# Side chains at the interface of a nanobody and Q9P4D8

The starting design is a nanobody that sits against a mostly helical surface of its target, the protein with UniProt accession Q9P4D8. None of these binders has been made or tested, and all structures and binding effects are computed.

Target sequence: MDFMKPETVLDLGNIRDALVRMEDTIIFNFIERSQFYASPSVYKVNQFPIPNFDGSFLDWLLSQHERIHSQVRRYDAPDEVPFFPNVLEKTFLPKINYPSVLASYADEINVNKEILKIYTSEIVPGIAAGSGEQEDNLGSCAMADIECLQSLSRRIHFGRFVAEAKFISEGDKIVDLIKKRDVEGIEALITNAEVEKRILDRLLEKGRAYGTDPTLKFTQHIQSKVKPEVIVKIYKDFVIPLTKKVEVDYLLRRLEDEEDDDATQKSGGYVDRFLSSGLY

Starting nanobody: QVQLVETGGGLVQPGGSLRLSCTASGFTFSDYDMNWVRQAPGKGLEWLSSIYSFGRTITYADSVKGRFTISRDNAKNTLYLQMNSLQPDDTAVYFCARIEWSSGWIEWDYWGQGTQVTVSS

This is the structural model for those sequences.
Amino acid sequence: MDFMKPETVLDLGNIRDALVRMEDTIIFNFIERSQFYASPSVYKVNQFPIPNFDGSFLDWLLSQHERIHSQVRRYDAPDEVPFFPNVLEKTFLPKINYPSVLASYADEINVNKEILKIYTSEIVPGIAAGSGEQEDNLGSCAMADIECLQSLSRRIHFGRFVAEAKFISEGDKIVDLIKKRDVEGIEALITNAEVEKRILDRLLEKGRAYGTDPTLKFTQHIQSKVKPEVIVKIYKDFVIPLTKKVEVDYLLRRLEDEEDDDATQKSGGYVDRFLSSGLY
Amino acid sequence: QVQLVETGGGLVQPGGSLRLSCTASGFTFSDYDMNWVRQAPGKGLEWLSSIYSFGRTITYADSVKGRFTISRDNAKNTLYLQMNSLQPDDTAVYFCARIEWSSGWIEWDYWGQGTQVTVSS
């Protein structure tokens, strides 16, 4: 998938491949985090004397990473969503002008505060090696936390790309639901119980494979301490519901951009307008 | 019961053409996005092309762009793949697949049995 080529971004094969990689990355990151104890001091507000900062050690470390990474264009990419938008700084690299693929309000669809809350209160206790402190590894633990949070954020907010592709696919059906503000109807349109079961079954199989197959190249330095059923539960209880929330929030506003695009077909979306404009 | 049946495979010389068909039954064909996927011997699945049910959007993998053309006839419940300028590395089993969406995921939920395409002299 190449964000400089809009036709590759809403390509269903490319979307599927990206979702597979994000799933593998989340599983790997959970296994890495599972090597540490829960270490609740990492998440406790003002536990450490950080100058001019009111928050947890994780909050501070993640915010500094996002500030630095914004200077090298990380959050200019359409698939990156910051936890701390107010710390972002201008890049000192040449600016990249990504073609518009998502609706103009896509950056306002941000559930990272909710992800962070669920991660610290529900996910960490479920995957940690034990409930205690591991004071000699606080920095390494927080770095593993950042990888988990960023991979969760990317997977959940990728729901915006899936929602845009779904909008193009459904045409008039979804337009009627949006006009009626039918949240339940929109959610039903983006939900299939058999597909959800396949997602969860695949996660269970992958979690078992990472923990039990000595021929996988990742298992030589990674000991899985996370039960596959815990990974499945996190997806079922948090990743899937938050992804649906992102999709519904995105779709409910999608007709705002259609007023700006009166020169094109009424229900074709950005990809159809881009293709019909003579840009190949 | 959902069924997808591919036909039109066979042996063809390099530079030749084939037209694959996929006949659908057991669901409302016009409501579903469809695609073509292939599997070369000893390799994984390769997505080739997708066609949306409502939009006129058609997408191709770079490997087949300009040589392959996807189309559909909703009145006949049939998906097509016109393959031109075939080369030996196009040798594979070709599948049509139905696309289903859920929970920020895309799944190829039903597949045909596949049709063999062999490109050799």
């Amino acid at each position: 998938m190449d964000f400089m080529k809009p036709e590759t971004v809403l390509d269903l094969g490319n979307i599927r491949d990206a979702l597979v990689r994000m799933e593998d990355t989340i599983i790997f990151n959970f296994i890495e985090r599972s090597q540490f104890y829960a270490s609740p001091s990492v998440y406790k507000v003002n536990q450490f004397p950080i100058p001019n900062f009111d928050g947890s050690f994780l909050d501070w470390l993640l915010s500094q990473h996002e500030r630095i990474h914004s200077q090298v264009r990380r959050y200019d990419a359409p698939d990156e969503v910051p936890f701390f938008p107010n710390v972002l700084e201008k890049t000192f690299l040449p600016k990249i002008n990504y073609p518009s693929v998502l609706a103009s309000y896509a950056d306002e669809i941000n559930v990272n505060k909710e992800i962070l809350k669920i991660y610290t209160s529900e996910i960490v206790p479920g995957i940690a090696a034990g409930s205690g402190e591991q004071e000699d590894n606080l920095g390494s633990c927080a770095m593993a936390d950042i990888e988990c949070l960023q991979s969760l954020s990317r997977r959940i907010h990728f729901g915006r790309f899936v929602a845009e592709a779904k909008f193009i696919s459904e045409g008039d059906k979804i337009v009627d639901l949006i006009k009626k503000r039918d949240v339940e109807g929109i959610e039903a349109l983006i939900t299939n119980a058999e597909v959800e079961k396949r997602i969860l079954d695949r996660l269970l199989e992958k979690g078992r494979a990472y923990g039990t197959d000595p021929t996988l190249k990742f298992t030589q330095h990674i000991q899985s301490k996370v039960k596959p059923e815990v990974i499945v539960k996190i997806y079922k209880d948090f990743v899937i519901p938050l992804t649906k929330k992102v999709e519904v929030d995105y779709l409910l506003r999608r007709l705002e951009d259609e007023e700006d695009d009166d020169a094109t077909q009424k229900s074709g979306g950005y990809v159809d307008r881009f293709l019909s404009s003579g840009l190949y | 019961q959902v069924q997808l049946v591919e036909t039109g495979g066979g042996l063809v010389q390099p530079g030749g053409s084939l037209r694959l068909s996929c006949t659908a039954s057991g669901f409302t064909f016009s409501d579903y996005d469809m695609n073509w996927v292939r599997q070369a011997p000893g390799k994984g699945l390769e997505w080739l092309s997708s066609i949306y049910s409502f939009g006129r959007t058609i997408t191709y993998a770079d490997s087949v762009k300009g040589r392959f053309t996807i189309s559909r006839d909703n009145a006949k419940n049939t998906l097509y793949l016109q393959m031109n300028s075939l080369q030996p590395d196009d040798t594979a089993v070709y599948f049509c697949a139905r696309i289903e969406w859920s929970s920020g995921w895309i799944e190829w939920d039903y597949w045909g049995q596949g049709t063999q395409v062999t490109v050799s002299s």

Residues are numbered sequentially along each chain, without an antibody numbering scheme. The binder's CDR3 loop supplies most of the contacts. Its Trp101 rests on target Leu12, Val162, Ala165 and Lys166, and its Trp105 lies among target Leu19, Val20, Ile199 and Arg202. CDR2 covers the area around target Ser169.

Each round alters the baseline, meaning the best binder so far.

## 1. What happens with Tyr52 to Ile and Ile106 to Tyr?

Predicted binding is weaker, and the starting design remains the baseline. Binder Tyr52, in CDR2, hydrogen-bonds to the backbone of target Leu10 and lies against Leu12, Ile168 and Ser169. Binder Ile106, in CDR3, meets target Leu12 and Ile15, with a backbone hydrogen bond to Arg16.

The variant cannot be placed reliably on the target. Removing one ring may leave a gap, and adding the other may cause crowding, but the two effects cannot be separated.

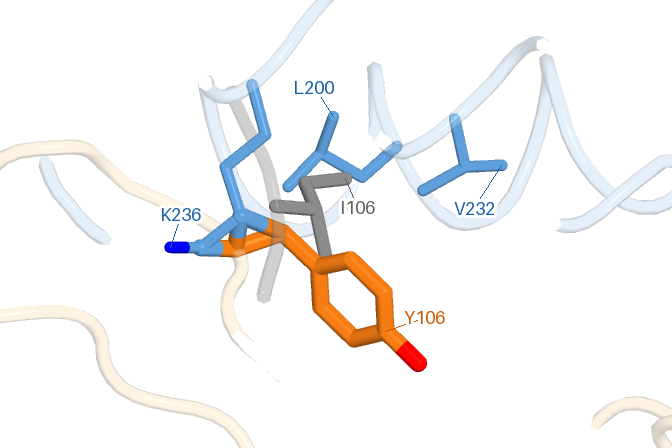
Ile106 to Tyr, with the old binder overlaid on the new pose, shows the old side chain in gray, the new in orange, and target Leu200, Val232 and Lys236 in blue. Only one of the repeated predictions is pictured each time, with dashes for its possible hydrogen bonds; the text follows the consensus of the predictions, so the two can differ.

## 2. How do Phe54 to Glu and Trp108 to Phe fare?

Computed binding goes up, and both substitutions enter the baseline. In CDR2, Phe54 lies against target Ser169 and Glu170 and shares a backbone hydrogen bond with Ser169, whereas Glu54 only grazes target Ile168 and Ser169. In CDR3, Trp108 hardly reaches target Gly13 and Arg198, while Phe108 settles against target Arg16.

The smaller ring may fit better beside that arginine, though neither substitution can be credited alone.

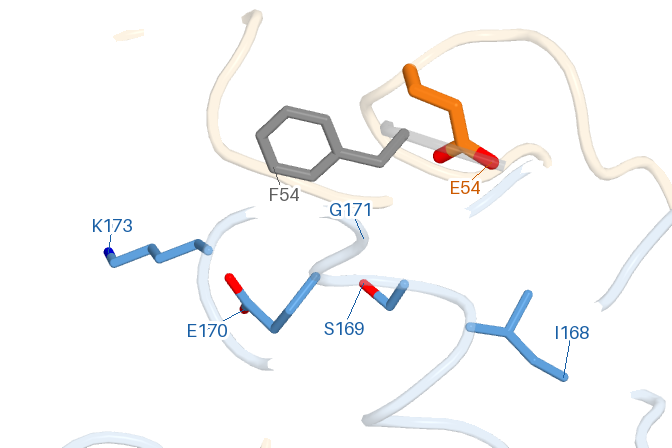
Phe54 to Glu is shown with target Ile168, Ser169, Glu170, Gly171 and Lys173.

## 3. What does Arg56 to Gly do?

Predicted binding is about the same, so the baseline keeps Arg56. This CDR2 arginine only brushes target Gly268, and glycine makes no lasting contact.

Elsewhere, binder Trp47 gains a hydrogen bond to target Asp17, and binder Asp62 forms a salt bridge with target Lys5 but nears the like charge of Glu7. Binder Asp109 loses its backbone hydrogen bond to target Arg198. The gains and losses may cancel.

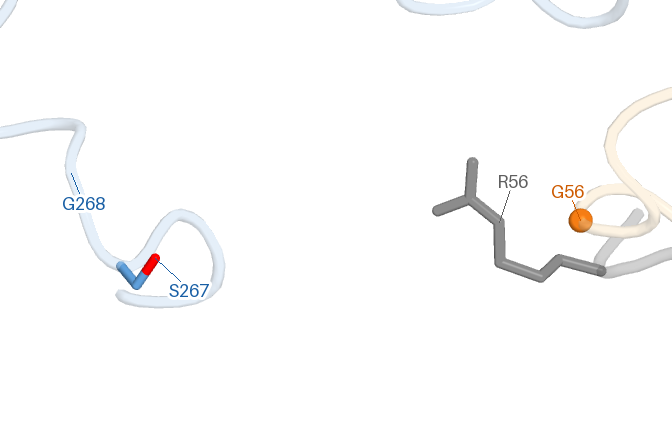
Arg56 to Gly is shown with target Ser267 and Gly268.

## 4. What follows from Tyr52 to His and Glu54 to Phe?

Computed binding goes down sharply, and neither substitution is kept. In the baseline, Tyr52 rests on target Leu12, Ile168 and Ser169, and binder Glu54 skims the last two. The variant has no dependable pose from which to read contacts.

Histidine is smaller and more polar than tyrosine and may cover this partly nonpolar patch poorly. The starting design accommodates Phe54, which casts suspicion on His52 without isolating it.

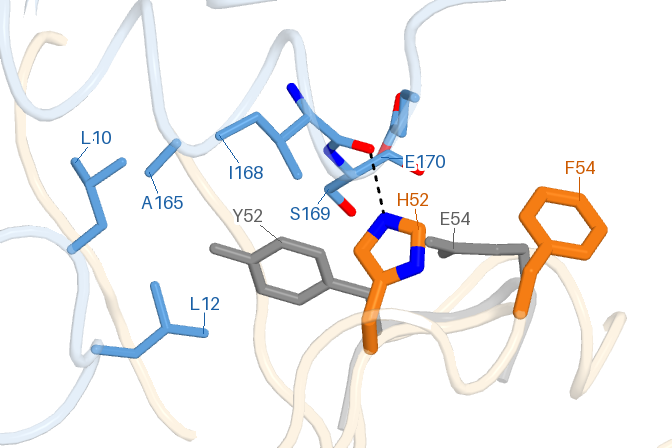
Tyr52 to His and Glu54 to Phe appear with target Leu10, Leu12, Ala165, Ile168, Ser169 and Glu170.

## 5. What about Glu54 to Phe with Trp105 to Phe?

This pair makes predicted binding far weaker, and the baseline stands. Binder Glu54 has little contact to lose, but Trp105 spreads its indole across target Leu19, Val20, Ile199 and Arg202.

The variant's placement is too uncertain to describe. A phenyl ring may be too small to span that surface, although the return of binder Phe54 could share the responsibility.

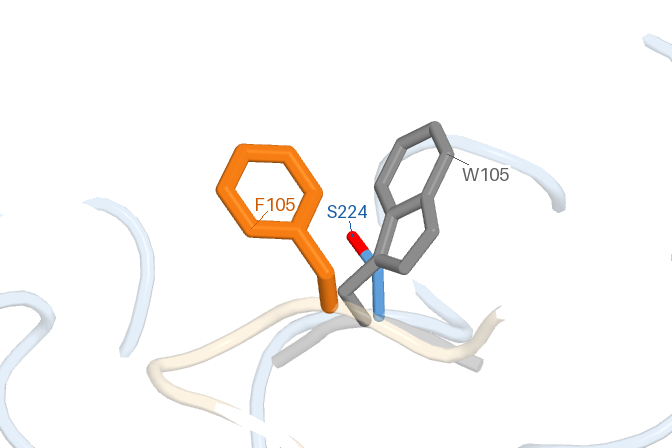
Trp105 to Phe is shown with target Ser224, the old binder overlaid on the new pose.

## 6. How does Glu107 to Tyr compare?

Computed binding holds roughly level, and Glu107 stays. Both side chains at this CDR3 position lie against target Val195 and Arg198, but neutral tyrosine gives up the salt bridge to target Arg202.

Meanwhile, binder Trp47 gains contact with target Arg16 and Asp17, and binder Trp105 loses touch with target Leu19. The exchange appears about even.

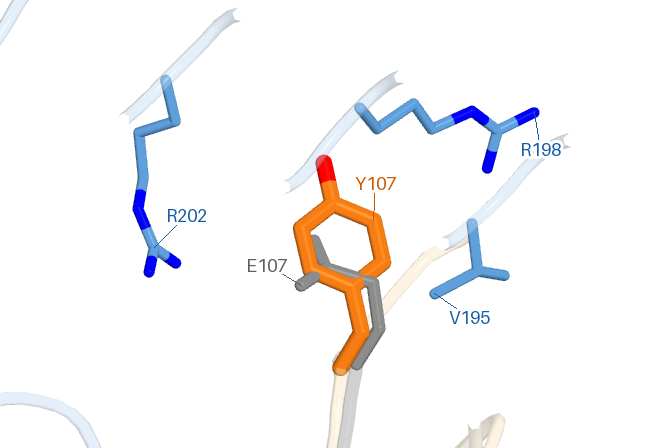
Glu107 to Tyr is shown with target Val195, Arg198 and Arg202.

## 7. What comes of Arg56 to Ser?

Predicted binding is stronger, and Ser56 joins the baseline. Arginine's glancing contact with target Gly268 disappears, and serine finds no steady partner, so local contacts do not explain the result.

Farther away, binder Trp47 rests against target Asp17 and hydrogen-bonds to it, while binder Ser50 bonds to target Asp11. Serine may influence how CDR2 sits. Simply removing arginine seems insufficient, since glycine does that too.

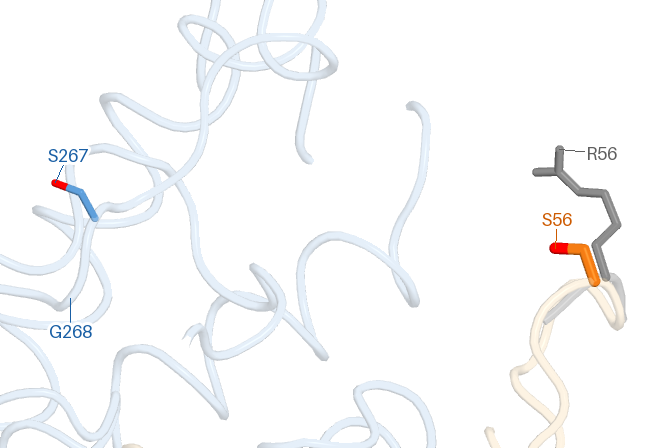
Arg56 to Ser appears with target Ser267 and Gly268.

## 8. What is the effect of Trp101 to Phe?

There is little change in computed binding, and the baseline retains Trp101. Phenylalanine preserves tryptophan's contacts with target Leu12, Ala165 and Lys166 but no longer reaches Val162.

Among other shifts, binder Trp105 gains contact with target Val195, and binder Glu107 loses its salt bridge to target Arg202. The full indole appears dispensable at binder position 101.

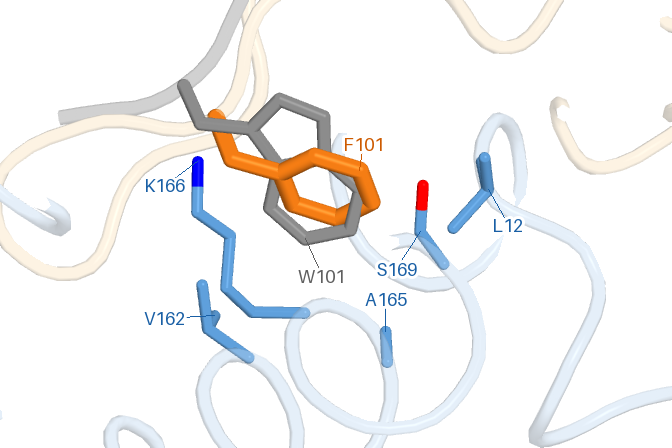
Trp101 to Phe is shown with target Leu12, Val162, Ala165, Lys166 and Ser169.

## 9. How does the design respond to Glu100 to Tyr?

Predicted binding is much weaker, so Glu100 remains. This CDR3 glutamate hydrogen-bonds to target Asn192 and lies against both it and Val195. With tyrosine, no trustworthy pose emerges.

A bulky neutral ring may fit poorly where a flexible acidic side chain sits, but whether size or charge matters more is unresolved.

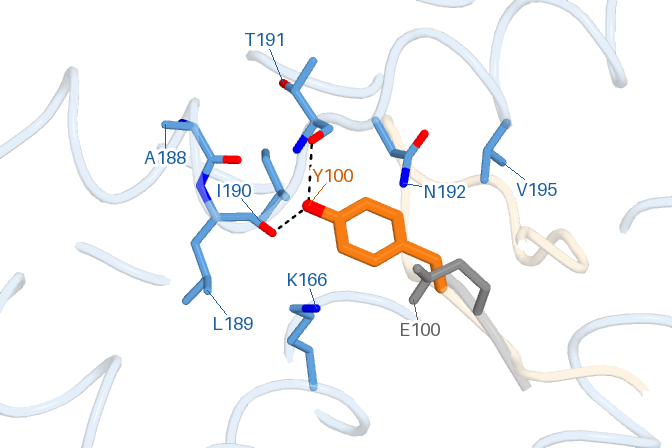
Glu100 to Tyr appears with target residues including Lys166, Ile190, Thr191, Asn192 and Val195.

## 10. What happens with Trp101 to Gly?

Computed binding goes down, and the substitution is set aside. Tryptophan's contacts with target Leu12, Val162, Ala165 and Lys166 give way to a hydrogen bond from the glycine backbone to Lys166.

The nanobody also shifts, with its Asp33 leaving target Leu12 and Ser169 for a salt bridge with Arg273. Having no side chain at position 101 may leave CDR3 too flexible to hold its place.

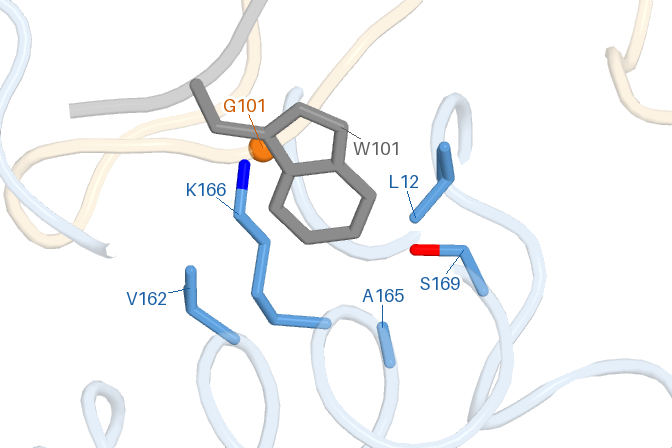
Trp101 to Gly is shown with target Leu12, Val162, Ala165, Lys166 and Ser169.

## 11. What does Trp101 to Tyr do?

Predicted binding is far stronger, and Tyr101 is carried forward. Tyrosine keeps the contacts with target Val162, Ala165 and Lys166 while giving up Leu12. Binder Ser50 also loses its hydrogen bond to target Asp11.

These contacts do not account for the gain. Since phenylalanine makes little difference, tyrosine's hydroxyl may suit the polar surroundings of target Lys166, although no hydrogen bond from it to the target is seen.

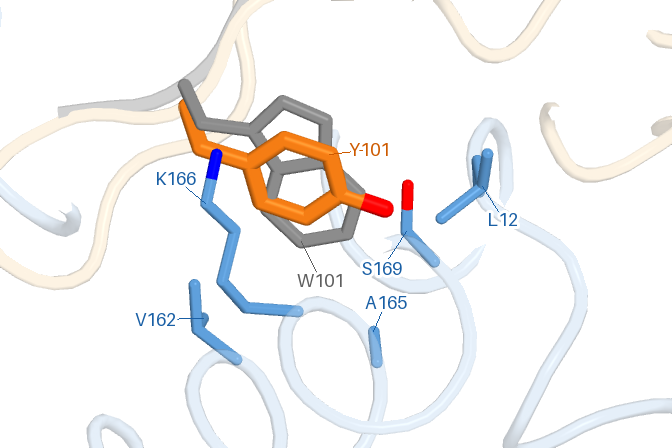
Trp101 to Tyr appears with target Leu12, Val162, Ala165, Lys166 and Ser169.

## 12. How do Ser53 to Thr and Glu54 to Asp fare?

Computed binding is essentially unchanged, and neither CDR2 substitution is adopted. Binder Ser53 hydrogen-bonds to both the backbone and side chain of target Ser169. Threonine keeps the backbone bond and trades the other for close contact.

The shorter Asp54 loses glutamate's faint touch on target Ile168, while binder Asp31 gains a salt bridge with target Lys173. Both substitutions preserve the side chain's chemical character, which may be why the pair is tolerated.

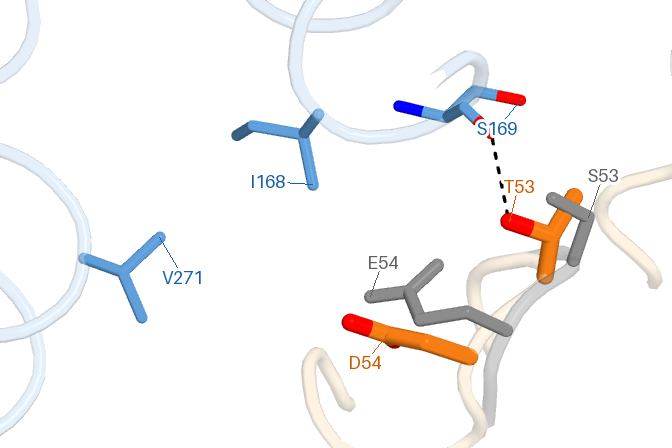
Ser53 to Thr and Glu54 to Asp are shown with target Ile168, Ser169 and Val271.

## 13. What follows from Ser56 to Ile?

Predicted binding stays about level, leaving Ser56 in the baseline. Serine only grazes target Leu275, whereas the larger isoleucine rests on Ser277. Binder Ile58 and Thr59 add backbone hydrogen bonds to target Ser276 and Tyr280, respectively.

However, binder Ile106 loses its hydrogen bond to target Arg16, and binder Glu107 its salt bridge to the same residue. Losses at the main site may offset the new contacts near the target's C-terminus.

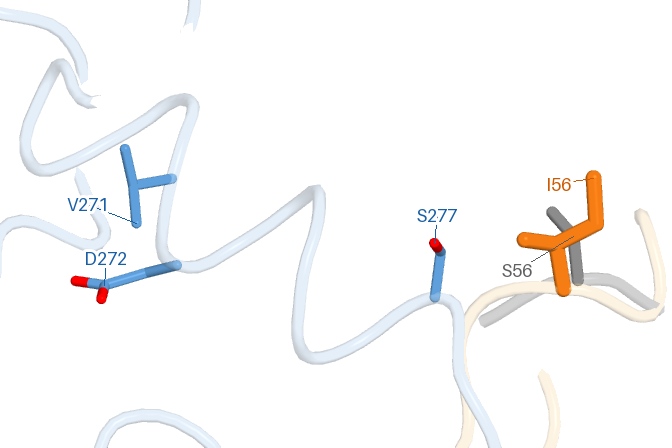
Ser56 to Ile is shown with target Val271, Asp272 and Ser277.

## 14. How does Tyr101 to Thr compare?

Computed binding goes up, and Thr101 enters the baseline. Tyrosine lies against target Val162, Ala165 and Lys166. Threonine keeps only Lys166, adding a hydrogen bond from its own backbone.

Binder Ser103 gains a hydrogen bond to the backbone of target Asn192, and binder Trp105 and Ile106 pick up target Val195 and Leu12, respectively. Binder Glu100 loses its bond to target Asn192. A small, branched, hydroxyl-bearing residue may let CDR3 settle without the looseness of glycine.

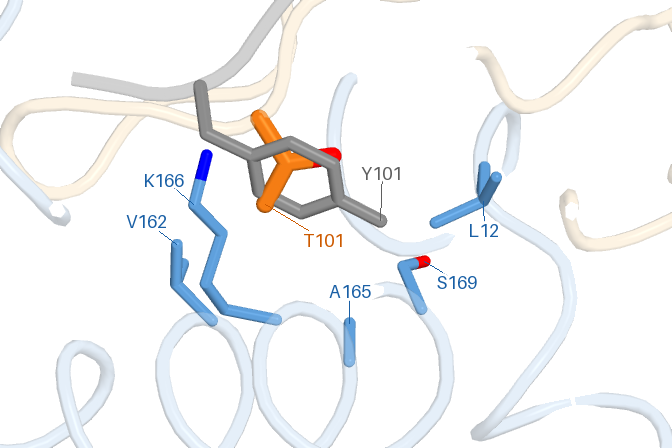
Tyr101 to Thr appears with target Leu12, Val162, Ala165, Lys166 and Ser169.

## Which design ranks highest?

The round 14 design leads the series, with far stronger predicted binding than the start and a confidently modelled interface. Its net substitutions are Phe54 to Glu, Arg56 to Ser, Trp101 to Thr and Trp108 to Phe.

Final nanobody: QVQLVETGGGLVQPGGSLRLSCTASGFTFSDYDMNWVRQAPGKGLEWLSSIYSEGSTITYADSVKGRFTISRDNAKNTLYLQMNSLQPDDTAVYFCARIETSSGWIEFDYWGQGTQVTVSS

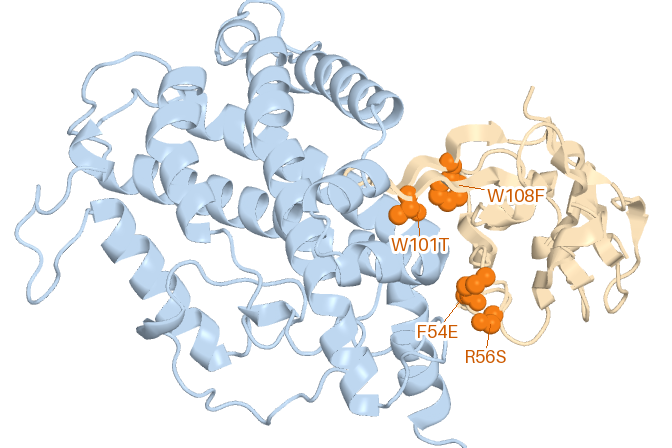
The whole final complex shows the target in pale blue, the binder in pale orange, and the side chains that differ from the start as orange spheres.

## What does this target want from a binder?

The predictions favor aromatic and nonpolar side chains over the target's helices. Binder Tyr52, Ile106 and Phe108 gather around target Leu12, while binder Trp105 spans target Leu19, Val20, Val195, Ile199 and Arg202.

Polar contacts complete the modelled interface. Binder Ser103 and the Gly104 backbone hydrogen-bond to target residues including Glu196, Arg155 and Glu247. Acidic binder residues Asp62, Glu100 and Glu107 pair with target Lys5, Lys166 and Arg198, respectively, though position 107 also tolerates tyrosine.

At binder position 101, the predictions favor a hydroxyl-bearing side chain, threonine ahead of tyrosine. At the edge, they favor serine over arginine at 56, and Glu54 when introduced with Phe108. They weigh against Gly101, Tyr100 and the paired substitutions that replace Tyr52, Trp105 or Ile106, whose individual costs remain unknown.